The target is an NAD(P)-dependent oxidoreductase of the SDR family from Pseudomonadota, and the sequence used may be only one domain of it. Its site is a mostly helical surface, edged by loops, where hydrophobic side chains lie among acidic and basic ones.

Target sequence: MSTWFITGCSTGLGRHFAQTVLERGHNAVVTARNPEKIDDFVAIYPNTALALALDVTNKQQVQKTVQAAQARFGAIDVLLNNPDTVIALP

Starting antibody Fv: VH: QVQLQQPGAELVKPGASVKLSCKASGYTFTSYRIHWVKQRPGHGLEWIGEIFPYNGVTNYNEKIQKKATLTADKSSSTAFMQLSSLTSEDSAVYYCARVIELNGKAVWGAGTTVTVSS VL: DILLTQSPAILSVSPGERVSFSCRASQSIYKFLHWYQQRTNGSPRLLIKYTSTLASGIPSRFSGSGSGTDFTLSINSVESEDIANYYCQQHLSEPYTFGSGTKLEIK

Modelled complex:
């Protein structure tokens, strides 16, 4: 079991990666600018999915979101940077 | 057993509105999105949009003239599509479908045939 | 929008023949392509999900292949019950788009 942090999960590749990670029994921090569009992950996987708002261009929000992910699941094992987004992690 | 129930036909006048129903059974209505698809005679399938009944959030096909408004009633496990300002171009069969993106499973209603006739 | 082009518009074959349906995407959709069957007066029925995975209850004579932009649905021995329209659909990103369809006729 590992913890994945995935950007751009409302559509496209990010959403499909999030689906696969959760189906395989891993923890996933799923992010989108509008978290209401990714609430279905939490509805289906309440124990292993965490949905957070993230605008990847906002450094302060990126740091806050990473901290929230670590508080919920501990260490982040995998960062999946969607081709359509860029994030910086410490 | 998952089912989506749609009325068979609606006859409406040009310029009017119609509200199509899609009653879900056999699963947790709020956990899965409901999609709507249009099929005109002699034409293919066109995705209209989707609604997530848990929070009411919708996504629409932005590349076509918006005719549809999607809503959901949790208490009756029913999704609705209201079509407004109807013309003959809106005469079609309208399907609701549960596509479980996370599980890749699909269940389709039987479709409602809308006829716009003066 | 991701355009799906299906060819040919009509396939006319004899029972027992192998038939193939083509679907081409305007950009890479990786493997996020589904195939649907629609018989006259019927609802769409999922045949193949994610390019090559048979949906539950679908006969093994159906198969799918491809990736990226070029996808194929095949029936290895056509039966009379296979008379229908066949549609591909991309499920990579909204708006989810369908091909124009290929009609299968039996001689």
């Amino acid at each position: 079991m590992s913890t994945w942090f995935i950007t751009g999960c409302s559509t496209g590749l990010g959403r499909h990666f999030a689906q696969t990670v959760l189906e395989r029994g891993h923890n996933a921090v799923v992010t989108a600018r509008n978290p209401e569009k990714i609430d279905d992950f939490v509805a289906i996987y309440p124990n292993t999915a965490l949905a957070l708002a993230l605008d990847v261009t906002n450094k302060q929000q990126v740091q806050k979101t990473v901290q929230a992910a670590q508080a919920r699941f501990g260490a982040i094992d995998v960062l999946l940077n969607n081709p359509d987004t860029v994030i910086a992690l410490p | 057993q998952v089912q989506l129930q749609q009325p068979g036909a609606e006859l409406v006048k040009p310029g009017a509105s119609v509200k199509l129903s899609c009653k879900a059974s056999g699963y947790t209505f709020t956990s899965y999105r409901i999609h709507w698809v249009k099929q005109r005679p002699g034409h293919g399938l066109e995705w209209i949009g989707e609604i997530f009944p848990y929070n009411g959030v919708t996504n629409y096909n932005e590349k076509i003239q918006k005719k549809a408004t999607l809503t959901a009633d949790k208490s009756s496990s029913t999704a609705f599509m209201q079509l407004s300002s109807l013309t003959s171009e809106d005469s079609a069969v309208y399907y609701c479908a549960r596509v479980i993106e996370l599980n890749g499973k699909a269940v389709w209603g039987a479709g409602t045939t809308v006829t716009v006739s003066s | 929008d991701i355009l799906l082009t299906q060819s040919p518009a009509i396939l006319s074959v004899s029972p027992g023949e192998r038939v193939s349906f083509s679907c081409r995407a305007s950009q890479s959709i990786y493997k996020f392509l589904h195939w649907y069957q629609q018989r006259t007066n019927g609802s769409p029925r999922l045949l193949i999900k994610y390019t090559s995975t048979l949906a539950s209850g679908i006969p093994s004579r159906f198969s799918g292949s491809g990736s990226g932009t070029d996808f194929t649905l095949s029936i290895n021995s056509v039966e009379s019950e296979d008379i229908a329209n066949y549609y591909c659909q991309q499920h990579l990103s909204e708006p989810y788009t369908f091909g124009s369809g290929t009609k299968l006729e039996i001689k």

All structures and changes in binding described here were predicted, not measured. Binder residues carry H: for the heavy chain or L: for the light chain, and target residues have no prefix. Numbering is sequential along each chain. Each design added a pair of mutations to the baseline, the best design up to that point, so outcomes belong to pairs.

The first design combined Y to F at position L:30 with S to P at position L:93. In CDR-L1, L:Y30 had rested against L13, while L:S93 in CDR-L3 had only grazed T11 and G12. Built from the starting Fv, the variant was predicted to be the weaker binder and was set aside. It gave no reliable pose, so the lost hydroxyl and the backbone constraint of proline both remained possible causes.

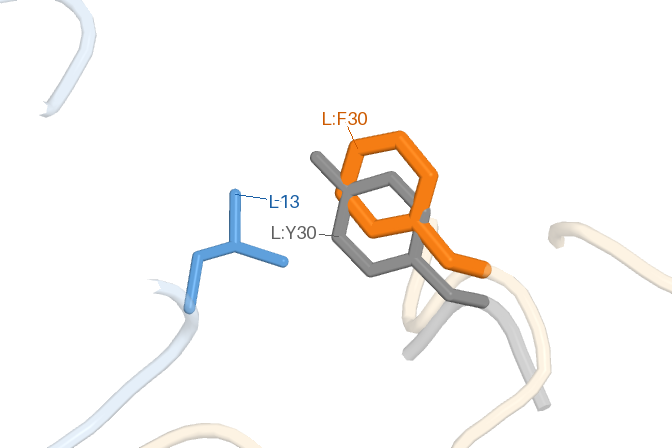
Y to F at position L:30, with the old side chain in gray, the new one in orange and target residue L13 in blue. Here and below, any dashes link polar atoms that lie close in one sampled model; the text goes by what most predictions agree on, which may be fewer bonds.

Next, Y to I at position L:30 came with L to D at position L:92. The tyrosine had touched L13, and L:L92 had packed on G12 and L13 while its backbone hydrogen-bonded to G12 and H16. According to the model, the pair likely diminished binding, and the baseline stood. The new contacts were uncertain, but a carboxylate would be expected to sit poorly against nonpolar L13.

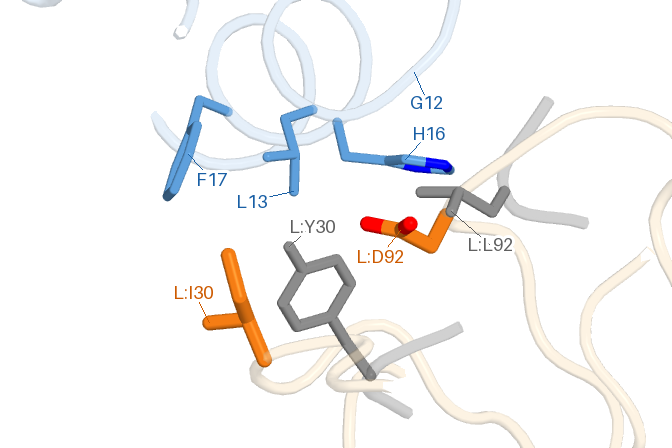
L to D at position L:92 and Y to I at position L:30, with G12, L13, H16 and F17.

In CDR-H3, E to M at position H:101 was paired with L to V at position H:102. H:E101 had formed a salt bridge with R15, close to the like charge of D40. H:L102 had lain against Q19, F41 and I44, with a backbone hydrogen bond to Q19. All told, the variant was predicted to bind more weakly and was dropped. No dependable structure emerged, though methionine cannot form a salt bridge and valine has less reach than leucine.

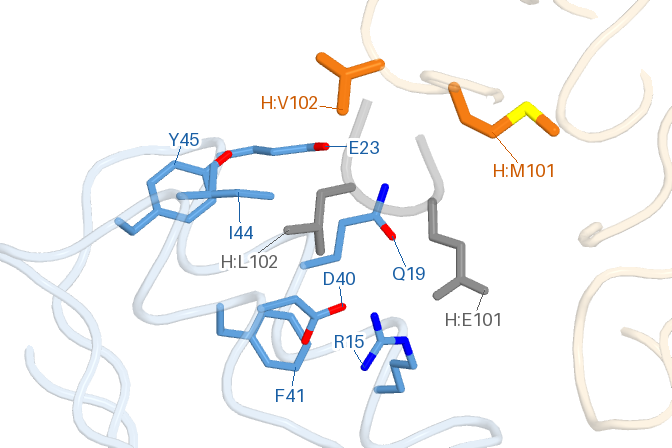
L to V at position H:102 and E to M at position H:101, overlaid on the earlier pose with R15, Q19, E23, D40, F41, I44 and Y45.

Another design made N to H at position H:59 and L to E at position H:102. H:N59, in CDR-H2, had hydrogen-bonded to K37, and the leucine had covered Q19, F41 and I44. With these mutations, the modelled Fv plausibly bound worse, and neither was kept. Its placement was unresolved, but burying a charge beside F41 and I44, near acidic D40, may have been costly.

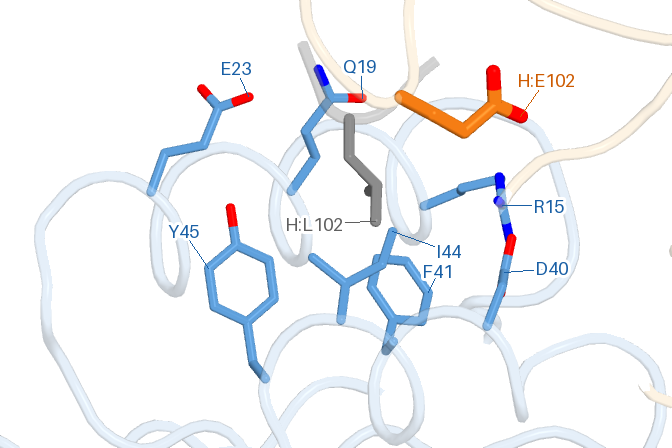
L to E at position H:102, overlaid on the earlier pose with R15, Q19, E23, D40, F41, I44 and Y45.

N to E at position H:59 and L to F at position H:102 altered the same contacts, the hydrogen bond to K37 and the packing around F41. This variant was computed to be by far the stronger binder, and it became the baseline. H:E59 formed a salt bridge with K37. H:F102 spread across Q19, D40, F41, I44 and Y45 and made a backbone hydrogen bond to E23. Nearby, H:N103 gained contact with E23, while L:Y50 lost its hydrogen bond to Q19. Charge pairing and fuller coverage of the hydrophobic patch could each have contributed.

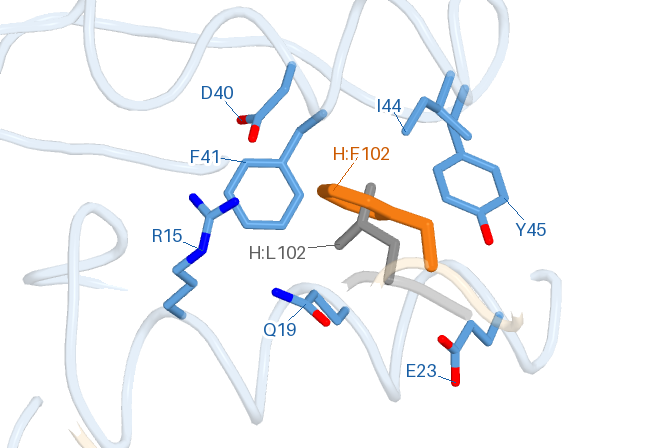
L to F at position H:102, with R15, Q19, E23, D40, F41, I44 and Y45.

E to W at position H:101 was then tried with Y to W at position L:50. The glutamate had paired with R15 and leaned on Q19, whereas L:Y50, in CDR-L2, had scarcely reached H16. The model indicated that binding likely fell sharply, so the baseline was retained. Without a trustworthy pose, loss of the salt bridge could not be separated from possible crowding by the large rings.

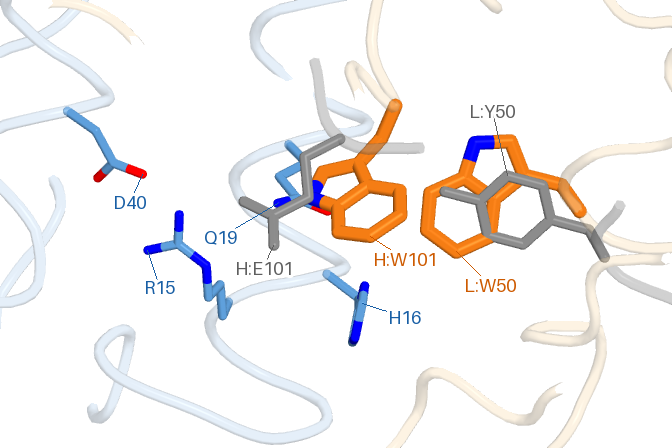
E to W at position H:101 and Y to W at position L:50, with R15, H16, Q19 and D40.

The following design joined F to V at position H:102 with S to N at position L:93. The phenylalanine had covered the patch around F41, I44 and Y45, and the serine had brushed T11 and G12. Overall, predicted binding was much weaker, and both mutations were discarded. The geometry was uncertain, but both designs with valine at H:102 had lost ground, consistent with a side chain too short for this patch.

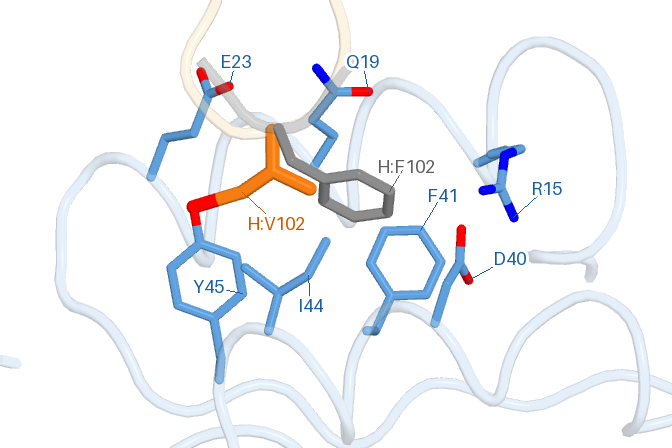
F to V at position H:102, with R15, Q19, E23, D40, F41, I44 and Y45.

S to K at position H:31 and S to E at position L:93 changed the rim of the interface. H:S31, in CDR-H1, had made only glancing contact with D40, A43 and I44, as had L:S93 with T11 and G12. With both in place, the Fv plausibly bound better in the model, and it became the baseline. H:K31 packed against A43, while L:E93 stayed marginal. The long lysine may have added nonpolar contact and a favorable charge near D39 and D40, although its share of the gain was unknown.

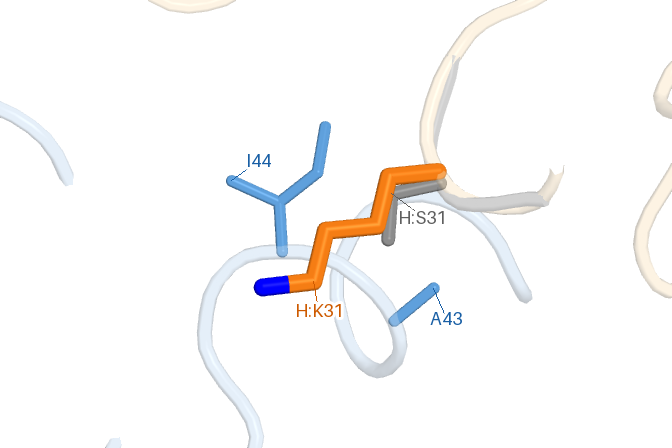
S to K at position H:31, with A43 and I44.

Further along CDR-H1, Y to A at position H:32 accompanied R to K at position H:33. H:Y32 had rested on I44. H:R33, though near the positive R15, had formed a salt bridge with D40 and a hydrogen bond to the K37 backbone. Against the baseline, this was predicted to be much the weaker binder, and it was not pursued. H:A32 made no stable contact, and H:K33 kept only the unfavorable proximity to R15. H:F52 and H:Y54 gained packing on A43, but hydrogen bonds from H:N55 to D39 and from H:F102 to Q19 disappeared. Positive charge alone apparently could not reproduce the bonding of arginine's broad guanidinium group, and removing the ring may have added to the cost.

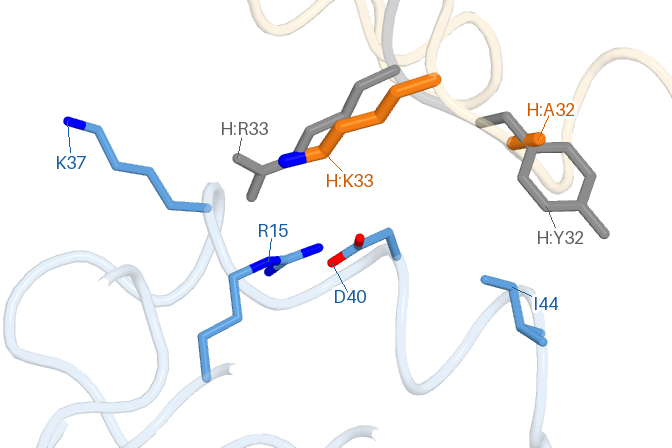
R to K at position H:33 and Y to A at position H:32, with R15, K37, D40 and I44.

On the light chain, Y to W at position L:30 was combined with E to R at position L:94. The tyrosine had contacted L13, and the CDR-L3 glutamate had hardly touched T11. By the model's account, the pair likely enhanced binding, and both were carried forward. L:W30 reached F17 as well as L13, and L:R94 hydrogen-bonded to the S10 backbone despite lying near R15. Elsewhere, H:K31 settled on I44 and H:E101 left Q19. The wider ring, the new hydrogen bond or both may have outweighed the repulsion.

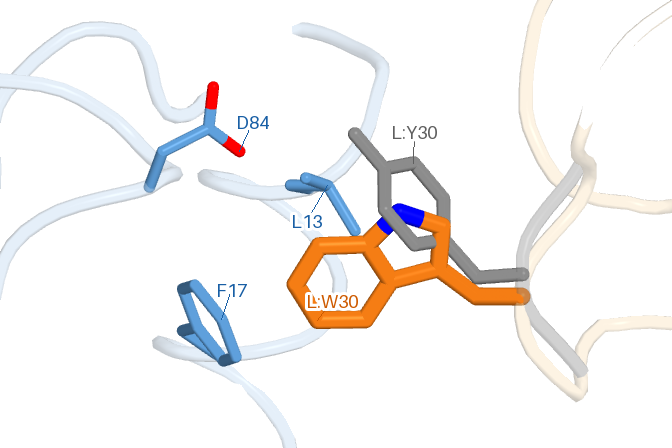
Y to W at position L:30, with L13, F17 and D84.

Then came K to F at position H:31 and E to N at position H:59. The lysine had lain on I44, and the glutamate had both packed and formed a salt bridge with K37. Taken together, the mutations were computed to weaken binding greatly, leaving the baseline unchanged. No clear pose was obtained. Giving up the charge pair was a reasonable explanation, but a rigid, neutral ring at H:31 could also have hurt.

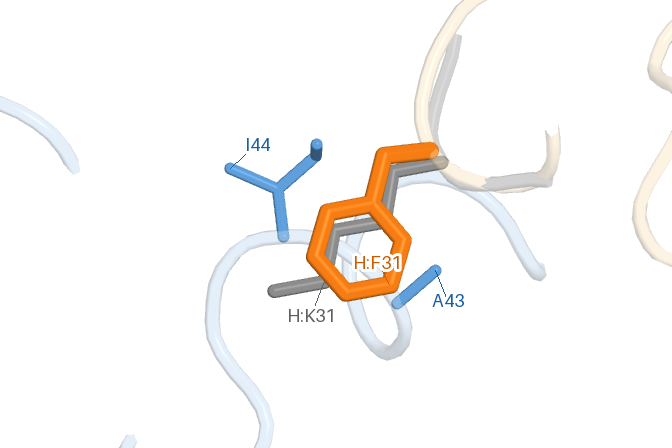
K to F at position H:31, overlaid on the earlier pose with A43 and I44.

Y to F at position L:50 was tested with L to I at position L:92. L:Y50 had just skimmed Q19, while L:L92 had packed on G12 and L13 and shared a backbone hydrogen bond with G12. So modified, the Fv plausibly bound worse in the prediction and was set aside. L:F50 had no persistent contact. L:I92 kept L13 and gained a backbone hydrogen bond to H16, but lost G12. Branching close to the backbone may have hindered the approach to that glycine.

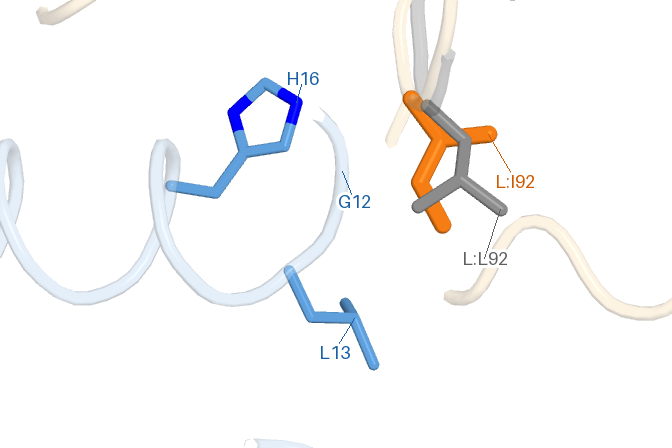
L to I at position L:92, with G12, L13 and H16.

Back in CDR-H3, F to Y at position H:102 came with N to F at position H:103. H:F102 had occupied the patch around F41, and H:N103 had met E23 through packing and a backbone hydrogen bond. On balance, the variant was expected to bind far more weakly, and the baseline held. H:Y102 lay against Q19, T20 and E23, away from F41, I44 and Y45. H:F103 touched E23 without the hydrogen bond, although H:E101 gained one to Q19. The hydroxyl may have been hard to bury, or the bulky neighbor may have shifted the loop.

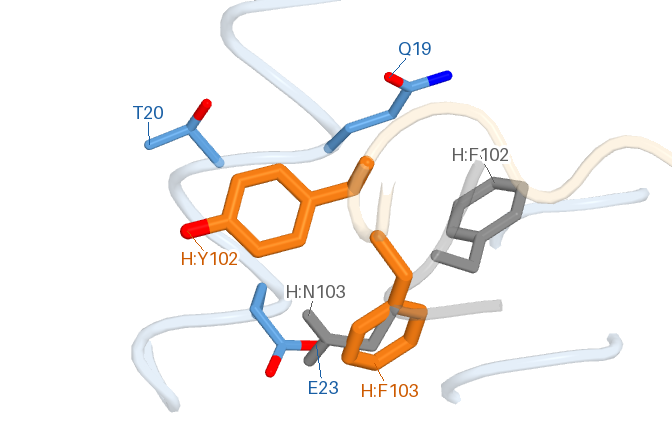
F to Y at position H:102 and N to F at position H:103, with the old binder overlaid on the new pose beside Q19, T20 and E23.

R to G at position H:33 was paired with N to Y at position H:103. The arginine had engaged D40 and the K37 backbone, and the asparagine had engaged E23. The model suggested a large loss of binding, and neither mutation was adopted. The complex could not be placed with confidence, but glycine has no side chain to offer D40, and tyrosine may have crowded E23.

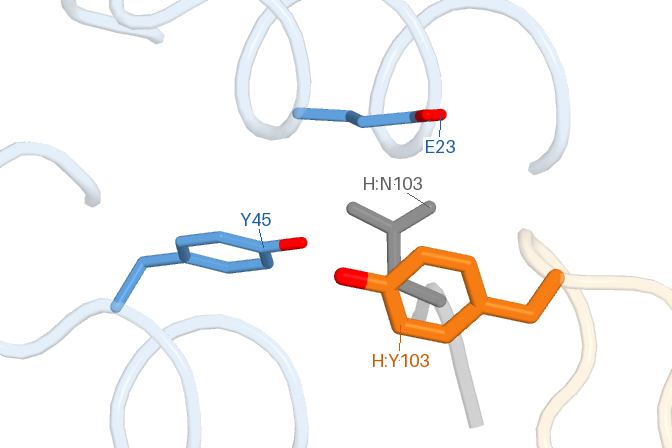
N to Y at position H:103, with E23 and Y45.

Y to F at position H:32 and R to Y at position H:33 replaced the ring on I44 and the arginine bonded to D40 and K37. Altogether, this variant was predicted to bind much more weakly and was dropped. H:F32 had no lasting contact, and H:Y33 merely rested on D40. As with lysine and glycine at H:33, the absence of arginine's polar bonds was a likely contributor.

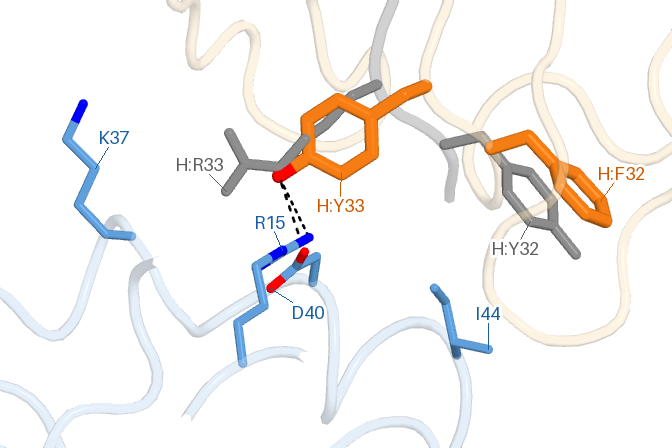
R to Y at position H:33 and Y to F at position H:32, with R15, K37, D40 and I44.

The best design overall carried S to K at position H:31, N to E at H:59, L to F at H:102, Y to W at L:30, S to E at L:93 and E to R at L:94. It had a confidently modelled interface and was predicted to bind far better than the starting Fv.

Final sequence: VH: QVQLQQPGAELVKPGASVKLSCKASGYTFTKYRIHWVKQRPGHGLEWIGEIFPYNGVTEYNEKIQKKATLTADKSSSTAFMQLSSLTSEDSAVYYCARVIEFNGKAVWGAGTTVTVSS VL: DILLTQSPAILSVSPGERVSFSCRASQSIWKFLHWYQQRTNGSPRLLIKYTSTLASGIPSRFSGSGSGTDFTLSINSVESEDIANYYCQQHLERPYTFGSGTKLEIK

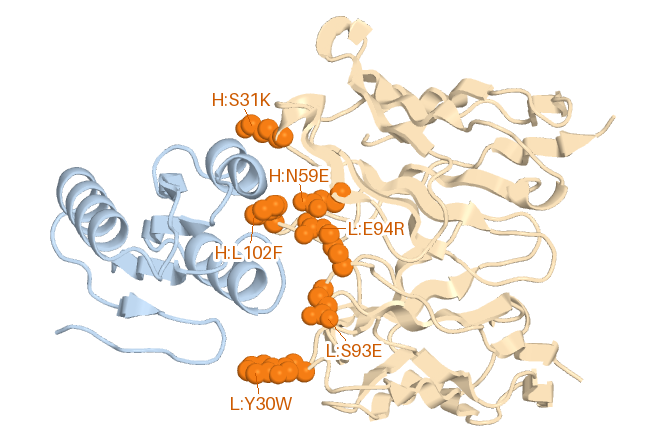
The whole final complex, with the target in pale blue, the binder in pale orange and side chains that differ from the start as orange spheres.

The predictions favored aromatic rings on the target's hydrophobic patches: phenylalanine at H:102 against F41, I44 and Y45, tyrosine at H:32 against I44, and tryptophan at L:30 against L13 and F17. Around these they favored matched charges, with arginine at H:33 for D40, glutamate at H:59 for K37 and glutamate at H:101 for R15. Leucine at L:92 and asparagine at H:103 kept backbone hydrogen bonds with G12 and E23, while the rim accepted long, charged side chains at H:31, L:93 and L:94.

Although no mutation was tested alone, the predictions argued against replacing H:R33, even with lysine, and against giving up either heavy-chain glutamate's salt bridge. They also disfavored a short, charged or hydroxyl-bearing side chain at H:102, an aromatic ring at H:103, and aspartate or isoleucine at L:92.